Nanobody variants against a Rap1a immunity protein

The target is a Rap1a immunity protein domain-containing protein from Alphaproteobacteria: MILAGGMIVSSTGAAQALTADDVLNNMTTDQRYSYIAGVVGGLAYSRYLREQPDQAGMSCIYDWYHDAETDSWPQIATWFARHPDRQVEPLLYVLIKRECGE

The starting binder is a nanobody (VHH): EVQLVESGGGLVQAGGSLRLSCAASGFTVGIWKTGWYRQAPGKQRVVVASIRSSGVTYYPDSVKGRFTISRDNAKNTVYLQMNSLKPEDTAVYYCAKGGYNFFGREVHWGQGTQVTVSS

Structure prediction before any mutation:
């Protein structure tokens, strides 16, 4: 199994998604960026699949995450630090919902 | 087809003001990221203001406090209010639609409008 970002999570049914604490405290910088980019990319594509052929929602998510103007990493880090025991996907979804609606 | 048509450029004395307009068609201004860029002779085109679909705005330090981007969704138009203009603001100003598709970031540009600030 090849993992982007270099972190291996158990493939058994016991382990599911990583928590905010895992990202903030148990990853290297490269692992953190790769993991979060993957989750954001999945959420952006899922949004496009729901809204297709309209790309505006997907584009908003990528604008928020990738554009240097947005400074999204301090937002993510601050939000994750307040909720260390929560799963990454729901926490990112909250930020995306605030920026791009549902 | 996406079209962006700038207007409102011209010659103005330092300390003066101008308001640029960008009439957009082929997309909805309130839904997509839009912005203003400028290009001085011999320089690269750089952002001076942007507004995301959420309404959040961005300005680089060189214009912050002097320039204000706004939009009128009913008219599908984006504006740039430029106050306290300086000779270094002299450039061609472009309206742009930002956004991402499957192949990455894609920007659509207007024709540009010249702004000249005399001392």
């Amino acid at each position: 199994m090849i993992l982007a970002g270099g972190m291996i999570v158990s493939s058994t049914g016991a382990a599911q998604a990583l928590t905010a604490d895992d990202v903030l405290n148990n990853m290297t910088t490269d692992q953190r960026y790769s993991y979060i980019a993957g989750v954001v990319g999945g959420l952006a594509y899922s949004r496009y699949l729901r809204e297709q052929p309209d790309q505006a929602g997907m584009s908003c998510i990528y604008d928020w995450y990738h554009d240097a103007e947005t400074d999204s990493w301090p937002q993510i880090a601050t939000w994750f630090a307040r909720h260390p025991d929560r799963q990454v996907e729901p926490l990112l979804y909250v930020l995306i919902k605030r920026e791009c609606g549902e | 087809e996406v079209q962006l048509v700038e207007s409102g450029g011209g010659l103005v004395q330092a300390g003066g003001s101008l308001r640029l307009s960008c009439a957009a068609s082929g997309f909805t201004v309130g839904i997509w990221k839009t912005g203003w860029y400028r290009q001085a002779p011999g320089k690269q085109r750089v952002v001076v203001a942007s507004i995301r679909s959420s309404g959040v705005t961005y300005y680089p330090d060189s214009v912050k406090g002097r320039f204000t981007i706004s939009r009128d969704n009913a008219k599908n138009t984006v504006y740039l209010q430029m106050n306290s203009l300086k000779p270094e603001d002299t450039a061609v100003y472009y309206c742009a639609k930002g956004g991402y598709n499957f192949f990455g970031r894609e920007v659509h540009w207007g024709q540009g409008t010249q702004v000249t600030v005399s001392s």

The site is mostly helical. It runs from the target's aromatic Y45 and Y48, past Q55, A56 and S59, to an acidic region formed by D63, D67, E69 and E99. All three binding loops of the nanobody, CDR1 to CDR3, reach it.

The structures and binding effects described here come from computation, and none is an experimental result. Each mutant is made from and compared with the baseline, the best design so far. Replacements are always in the binder, and numbering is sequential along each chain rather than by an antibody scheme.

1. What do K33A in CDR1 and G99R in CDR3 do to the starting design? They bring a large predicted loss. The binder's K33 rests against target D63 and forms salt bridges with D67 and E69, which alanine cannot make. Arginine adds bulk where glycine only grazes target S59 and D63. Lost charge pairing or crowding could be responsible, but the mutant has no reliable modelled position.

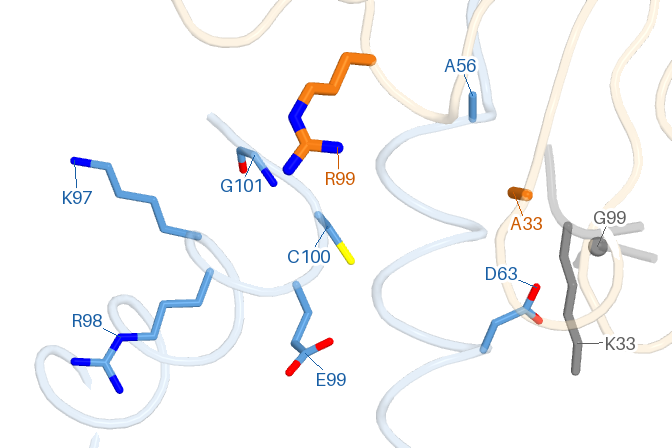
K33A and G99R are shown with old side chains in gray, new ones in orange and target residues, including A56, D63 and E99, in blue. The close-ups each come from a single predicted structure, whose polar contacts are dashed; the text goes by what most predictions agree on, which may be fewer bonds.

2. How do W32T, Y58N and R105Y, one in each loop, fare? The predicted loss is large, and the binding geometry becomes uncertain. In the baseline, W32 covers target Q55, A56 and S59, Y58 lies against target E69, and R105 pairs with target D67. Giving up two rings and a positive charge probably weakens several parts of the interface at once.

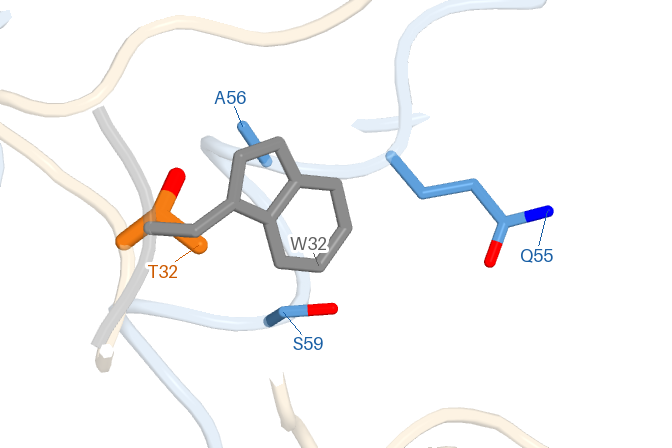
W32T is shown with target Q55, A56 and S59.

3. What follows from Y100F and F102S in CDR3? A large predicted loss follows, with no dependable pose. Phenylalanine keeps the ring of binder Y100, which lies along target S59, Y62 and D63, but lacks the hydroxyl for bonding to D67. Serine removes the ring that meets target Y45 and Y48. That seems the harsher change, though this mutant cannot separate them.

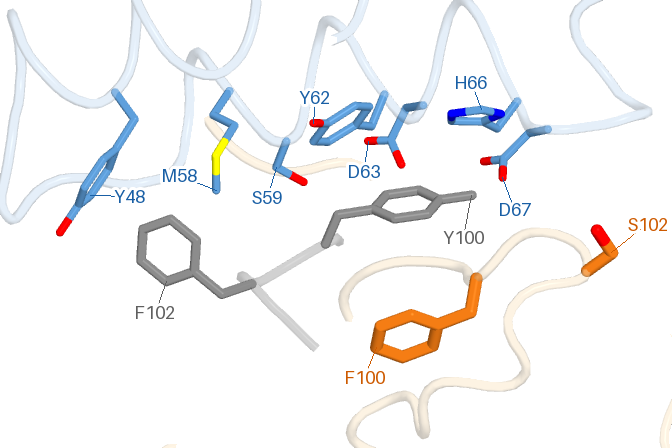
Y100F and F102S are overlaid on the baseline pose with target Y48, Y62, D63 and D67.

4. What happens with K33R in CDR1 and Y58K in CDR2? The result is a large predicted loss. Arginine retains the charge facing target D67 and E69, while lysine puts another in place of the ring against E69. Even so, the binder cannot be placed confidently, suggesting that complementary charge alone is not enough.

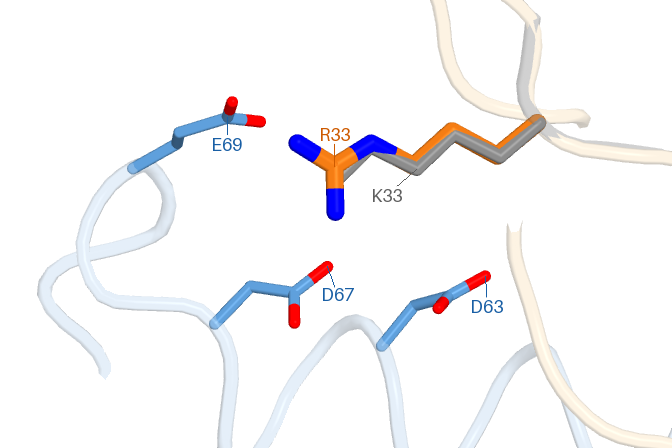
K33R appears with target D63, D67 and E69.

5. And Y58R with the CDR3 replacements N101T and R105Y? They give a predicted loss. The binder gives up its ring against target E69 and a salt bridge to D67, while the replaced asparagine only brushes target Q55 and M58. Without a trustworthy pose, what the new side chains do is unknown.

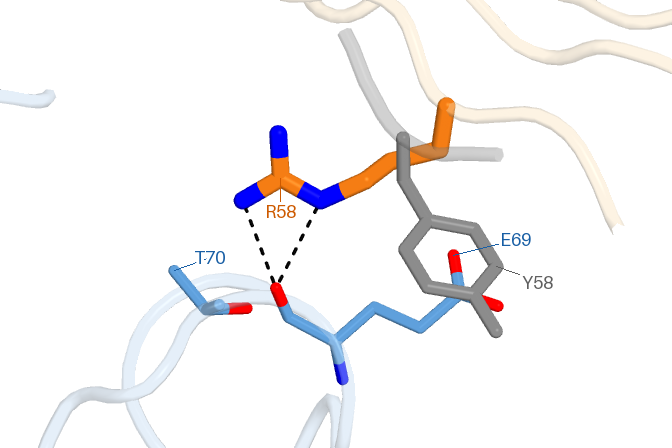
Y58R is drawn with target E69 and T70.

6. How does K33R fare alongside R52H and Y58N in CDR2? This mutant shows a large predicted loss. Binder R52 hydrogen-bonds to target T70 and forms a salt bridge with E99, a job that the shorter, mostly neutral histidine may do poorly. The other replacements both alter partners of target E69, and no clear binding mode emerges.

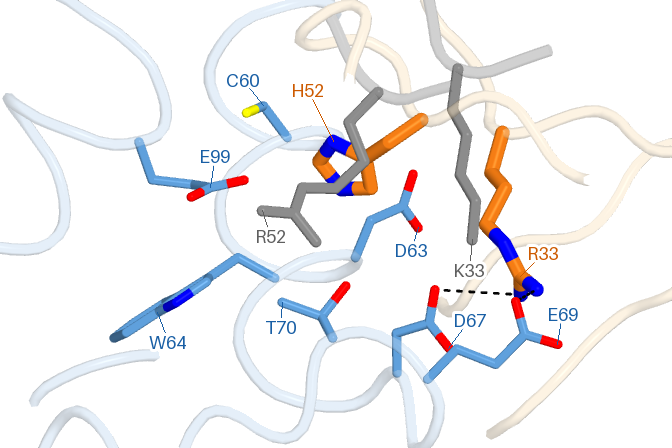
K33R and R52H are shown with target D63, D67, E69, T70 and E99.

7. What if R52H, S54K and Y58R all enter CDR2? The model predicts a large loss and settles on no pose. The arginine paired with target E99 goes, as does the ring against E69. Lysine replaces a serine that lightly touches E99, but moving positive charge elsewhere in the loop apparently does not compensate.

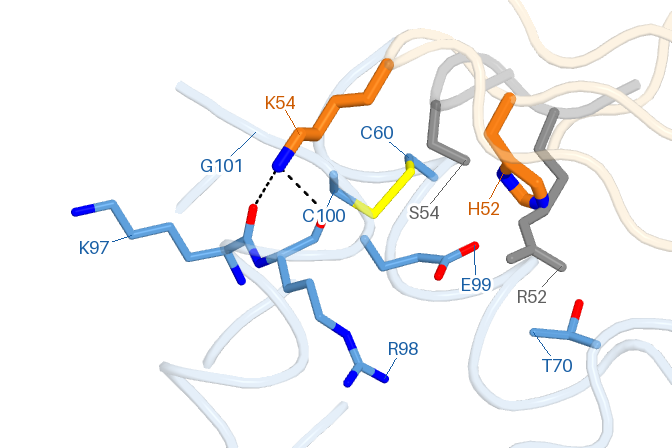
R52H and S54K appear with target T70, K97, R98 and E99.

8. What comes of K33R, G99R and R105N? They produce a large predicted loss. Binder K33 and R105 both form salt bridges with target D67, so two of its partners change together. Arginine at binder position 99 may also crowd target S59 and D63, although the structure is too uncertain to show this.

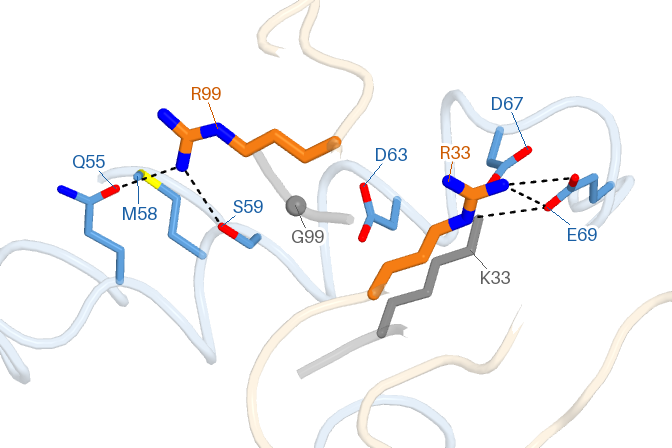
K33R and G99R are drawn with target S59, D63, D67 and E69.

9. How do K33Y, S53R and Y100F, spread over the three loops, compare? Predicted binding is about unchanged, and the start remains the baseline. Binder Y33 still rests on target D63 but forms no salt bridges, and binder S50 loses its hydrogen bond to target E69. The new F100 keeps the backbone bond to target S59 and meets H66, but no longer bonds to D67. Binder R53 contacts target C60, though near the like-charged R47, and binder R52 reaches target W64. Added packing may offset the lost polar contacts.

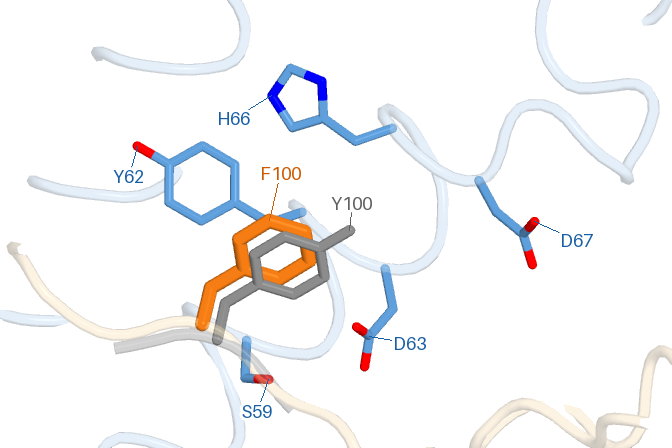
Y100F is shown with target S59, Y62, D63, H66 and D67.

10. What about W32Y in CDR1 with S54F in CDR2? The pair causes a large predicted loss. Tyrosine may cover target Q55, A56 and S59 less fully than tryptophan, and a bulky, nonpolar phenylalanine may sit poorly beside target E99. No reliable pose distinguishes these explanations.

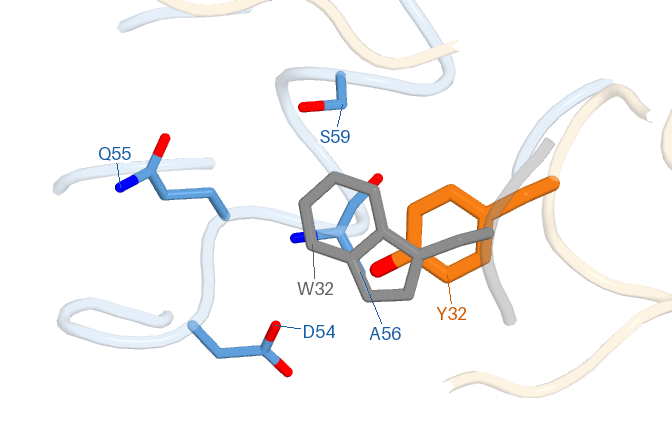
W32Y appears with target D54, Q55, A56 and S59.

11. Where do S50Q in CDR2 and Y100L and F102L in CDR3 lead? They lead to a large predicted loss, with the binder's placement unresolved. Glutamine may be too long to reproduce serine's hydrogen bond to target E69. The leucines are hydrophobic but differ in shape from the flat rings that meet target Y62, Y45 and Y48.

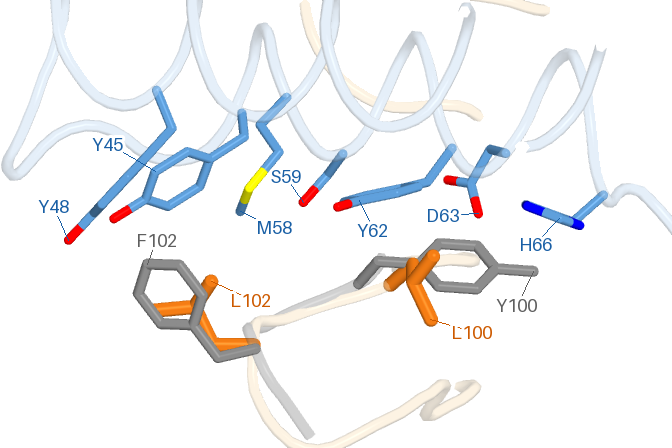
Y100L and F102L are drawn with target Y45, Y48, Y62 and D63.

12. What is the effect of R52Q and S54N in CDR2? It is a predicted loss. Both new amides can form hydrogen bonds, but neither can replace the salt bridge from binder R52 to target E99. That is a plausible cause, though no confident structure supports it.

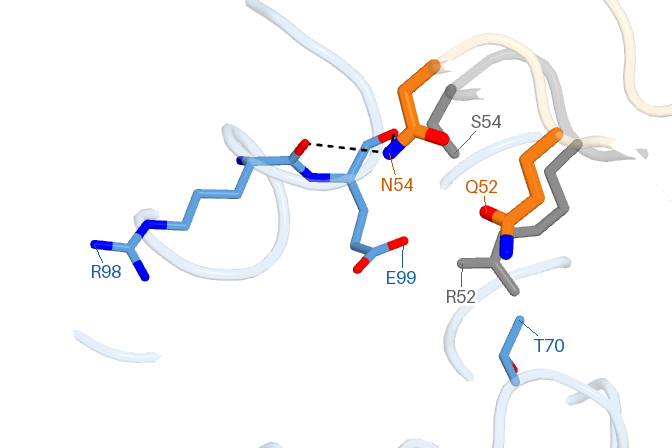
R52Q and S54N are shown with target T70, R98 and E99.

13. What happens with G98L and F102I in CDR3? They bring a large predicted gain, and this mutant becomes the baseline. Where phenylalanine meets target Y45 and Y48, isoleucine sits against Y48 and M58, and its backbone hydrogen-bonds to Q55. Binder L98 just reaches target D63, where glycine has no steady contact, and binder R52 gains packing against target W64. The branched isoleucine may fit better and leucine may steady the loop, but neither can be credited alone.

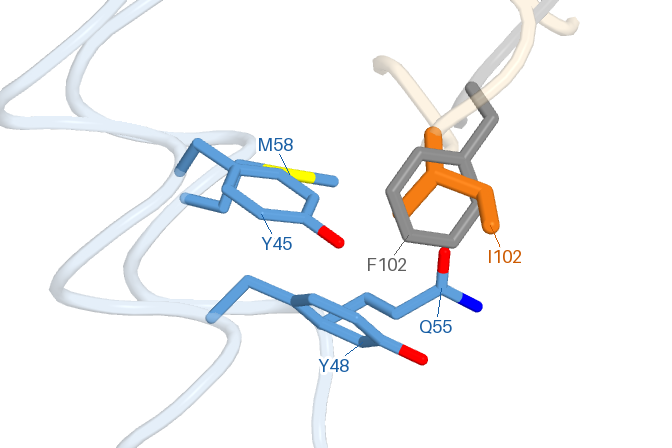
F102I appears with target Y45, Y48, Q55 and M58.

14. How do G30S and I31S in CDR1 fare with F103G in CDR3? The outcome is a predicted gain, and all three join the baseline. Binder positions 30 and 103 have no steady target contact before or after, and position 31 only grazes target A56 either way. These contacts do not explain the gain. Binder I102 now also meets target Y45, so the effect may come through loop shape.

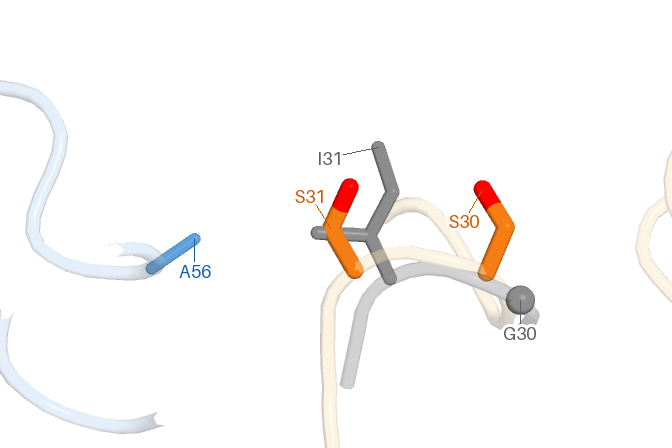
I31S and G30S are drawn with target A56.

15. What do S31I, R52Y and Y100A do? They incur a large predicted loss and leave no dependable pose. In this baseline, binder R52 lies against target D63 and W64, forms salt bridges with D67 and E99, and hydrogen-bonds to T70. Tyrosine lacks its charge, while alanine removes the ring against target Y62 and D63. Both changes probably matter more than the one beside target A56.

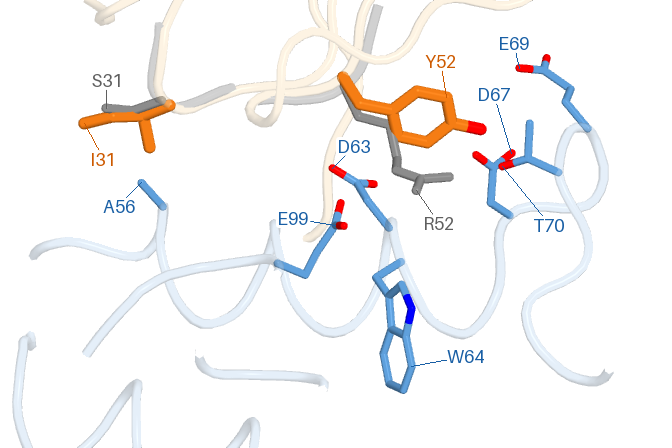
R52Y and S31I are overlaid on the baseline pose with target A56, W64, D67, T70 and E99.

16. What about S31I and R52Y alone? The predicted loss is again large. With binder Y100 retained, a pose is available, and I31 presses more closely on target A56. Binder Y52 contacts target D63, D67 and T70 and hydrogen-bonds to D67 and E69. However, arginine's salt bridges and its contact with target W64 are gone, as is the bond from binder S50 to target E69. Neutral hydrogen bonds seem a poor exchange, though S31I may contribute.

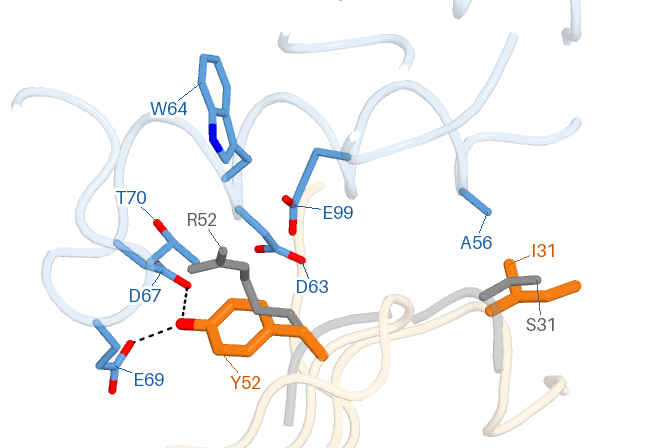
R52Y and S31I are shown with target A56, D63, D67, E69 and T70.

17. How do S31G and K33R in CDR1 compare with the baseline? They register a large predicted loss, which the contacts do not explain. Arginine keeps lysine's packing against target D63 and its salt bridges with D67 and E69, and glycine still brushes target A56. A looser loop or arginine's bulkier tip might carry a cost.

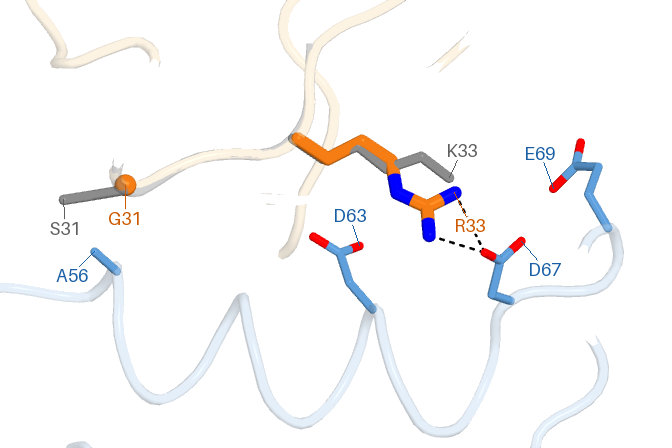
K33R and S31G appear with target A56, D63, D67 and E69.

18. What results from K33A, R52Q and Y58N? A large predicted loss results, with no reliable placement. The replacements remove the charges that pair with target D67, E69 and E99, along with the ring against E69, probably leaving the acidic region short of partners.

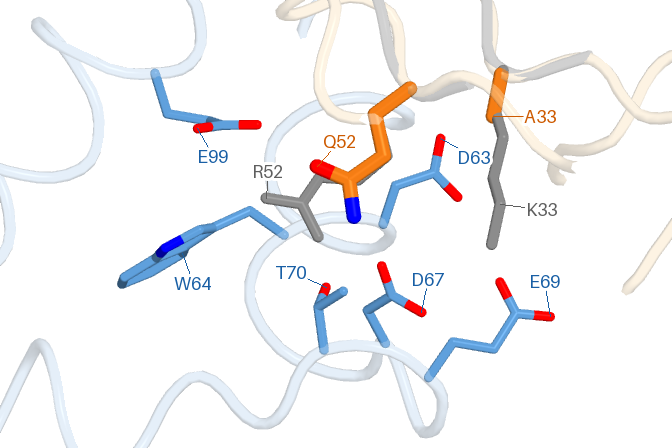
R52Q and K33A are overlaid on the baseline pose with target D63, D67, E69 and E99.

The best design overall is mutant 14, which carries G30S, I31S, G98L, F102I and F103G and shows a large predicted gain over the start: EVQLVESGGGLVQAGGSLRLSCAASGFTVSSWKTGWYRQAPGKQRVVVASIRSSGVTYYPDSVKGRFTISRDNAKNTVYLQMNSLKPEDTAVYYCAKLGYNIGGREVHWGQGTQVTVSS

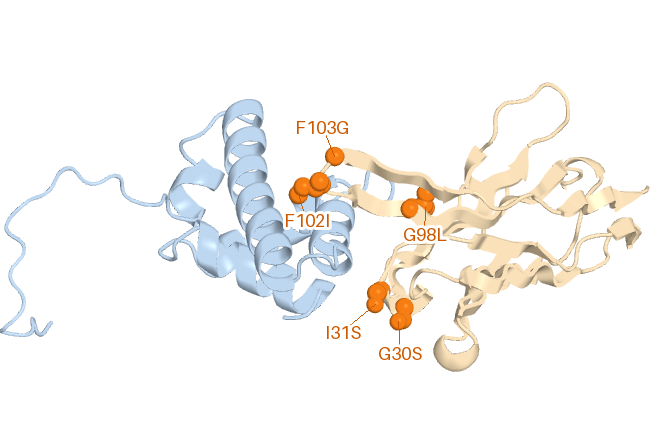
The final complex is shown with the target in pale blue, the binder in pale orange and side chains that differ from the start as orange spheres.

What, then, does this target want from a binder? At the acidic region, the predictions favor lysine at binder position 33, paired with target D67 and E69, and arginine at 52, paired with target D67 and E99. Tyrosine at 33 breaks even in one combination, so the lysine's salt bridges appear replaceable. Around these charges, the binder's small S50 and S54 hydrogen-bond to target E69 and E99 respectively, and its Y58 lays a ring against E69.

Along the helices, the predictions favor broad packing: tryptophan at binder position 32 over target Q55, A56 and S59, an aromatic ring at 100 against target Y62 and D63, and isoleucine at 102 against target Y45, Y48 and M58. That isoleucine is favored together with leucine at 98, and small residues at 30, 31 and 103 are favored as a group.

The predictions argue against replacing binder R52, shrinking W32, removing the rings at 58 and 100, or putting arginine at 33 or 99. Each of these appears only alongside other replacements, so the individual costs are inferred. Despite its acidity, the site seems to reward well-placed positive charge more than additional charge.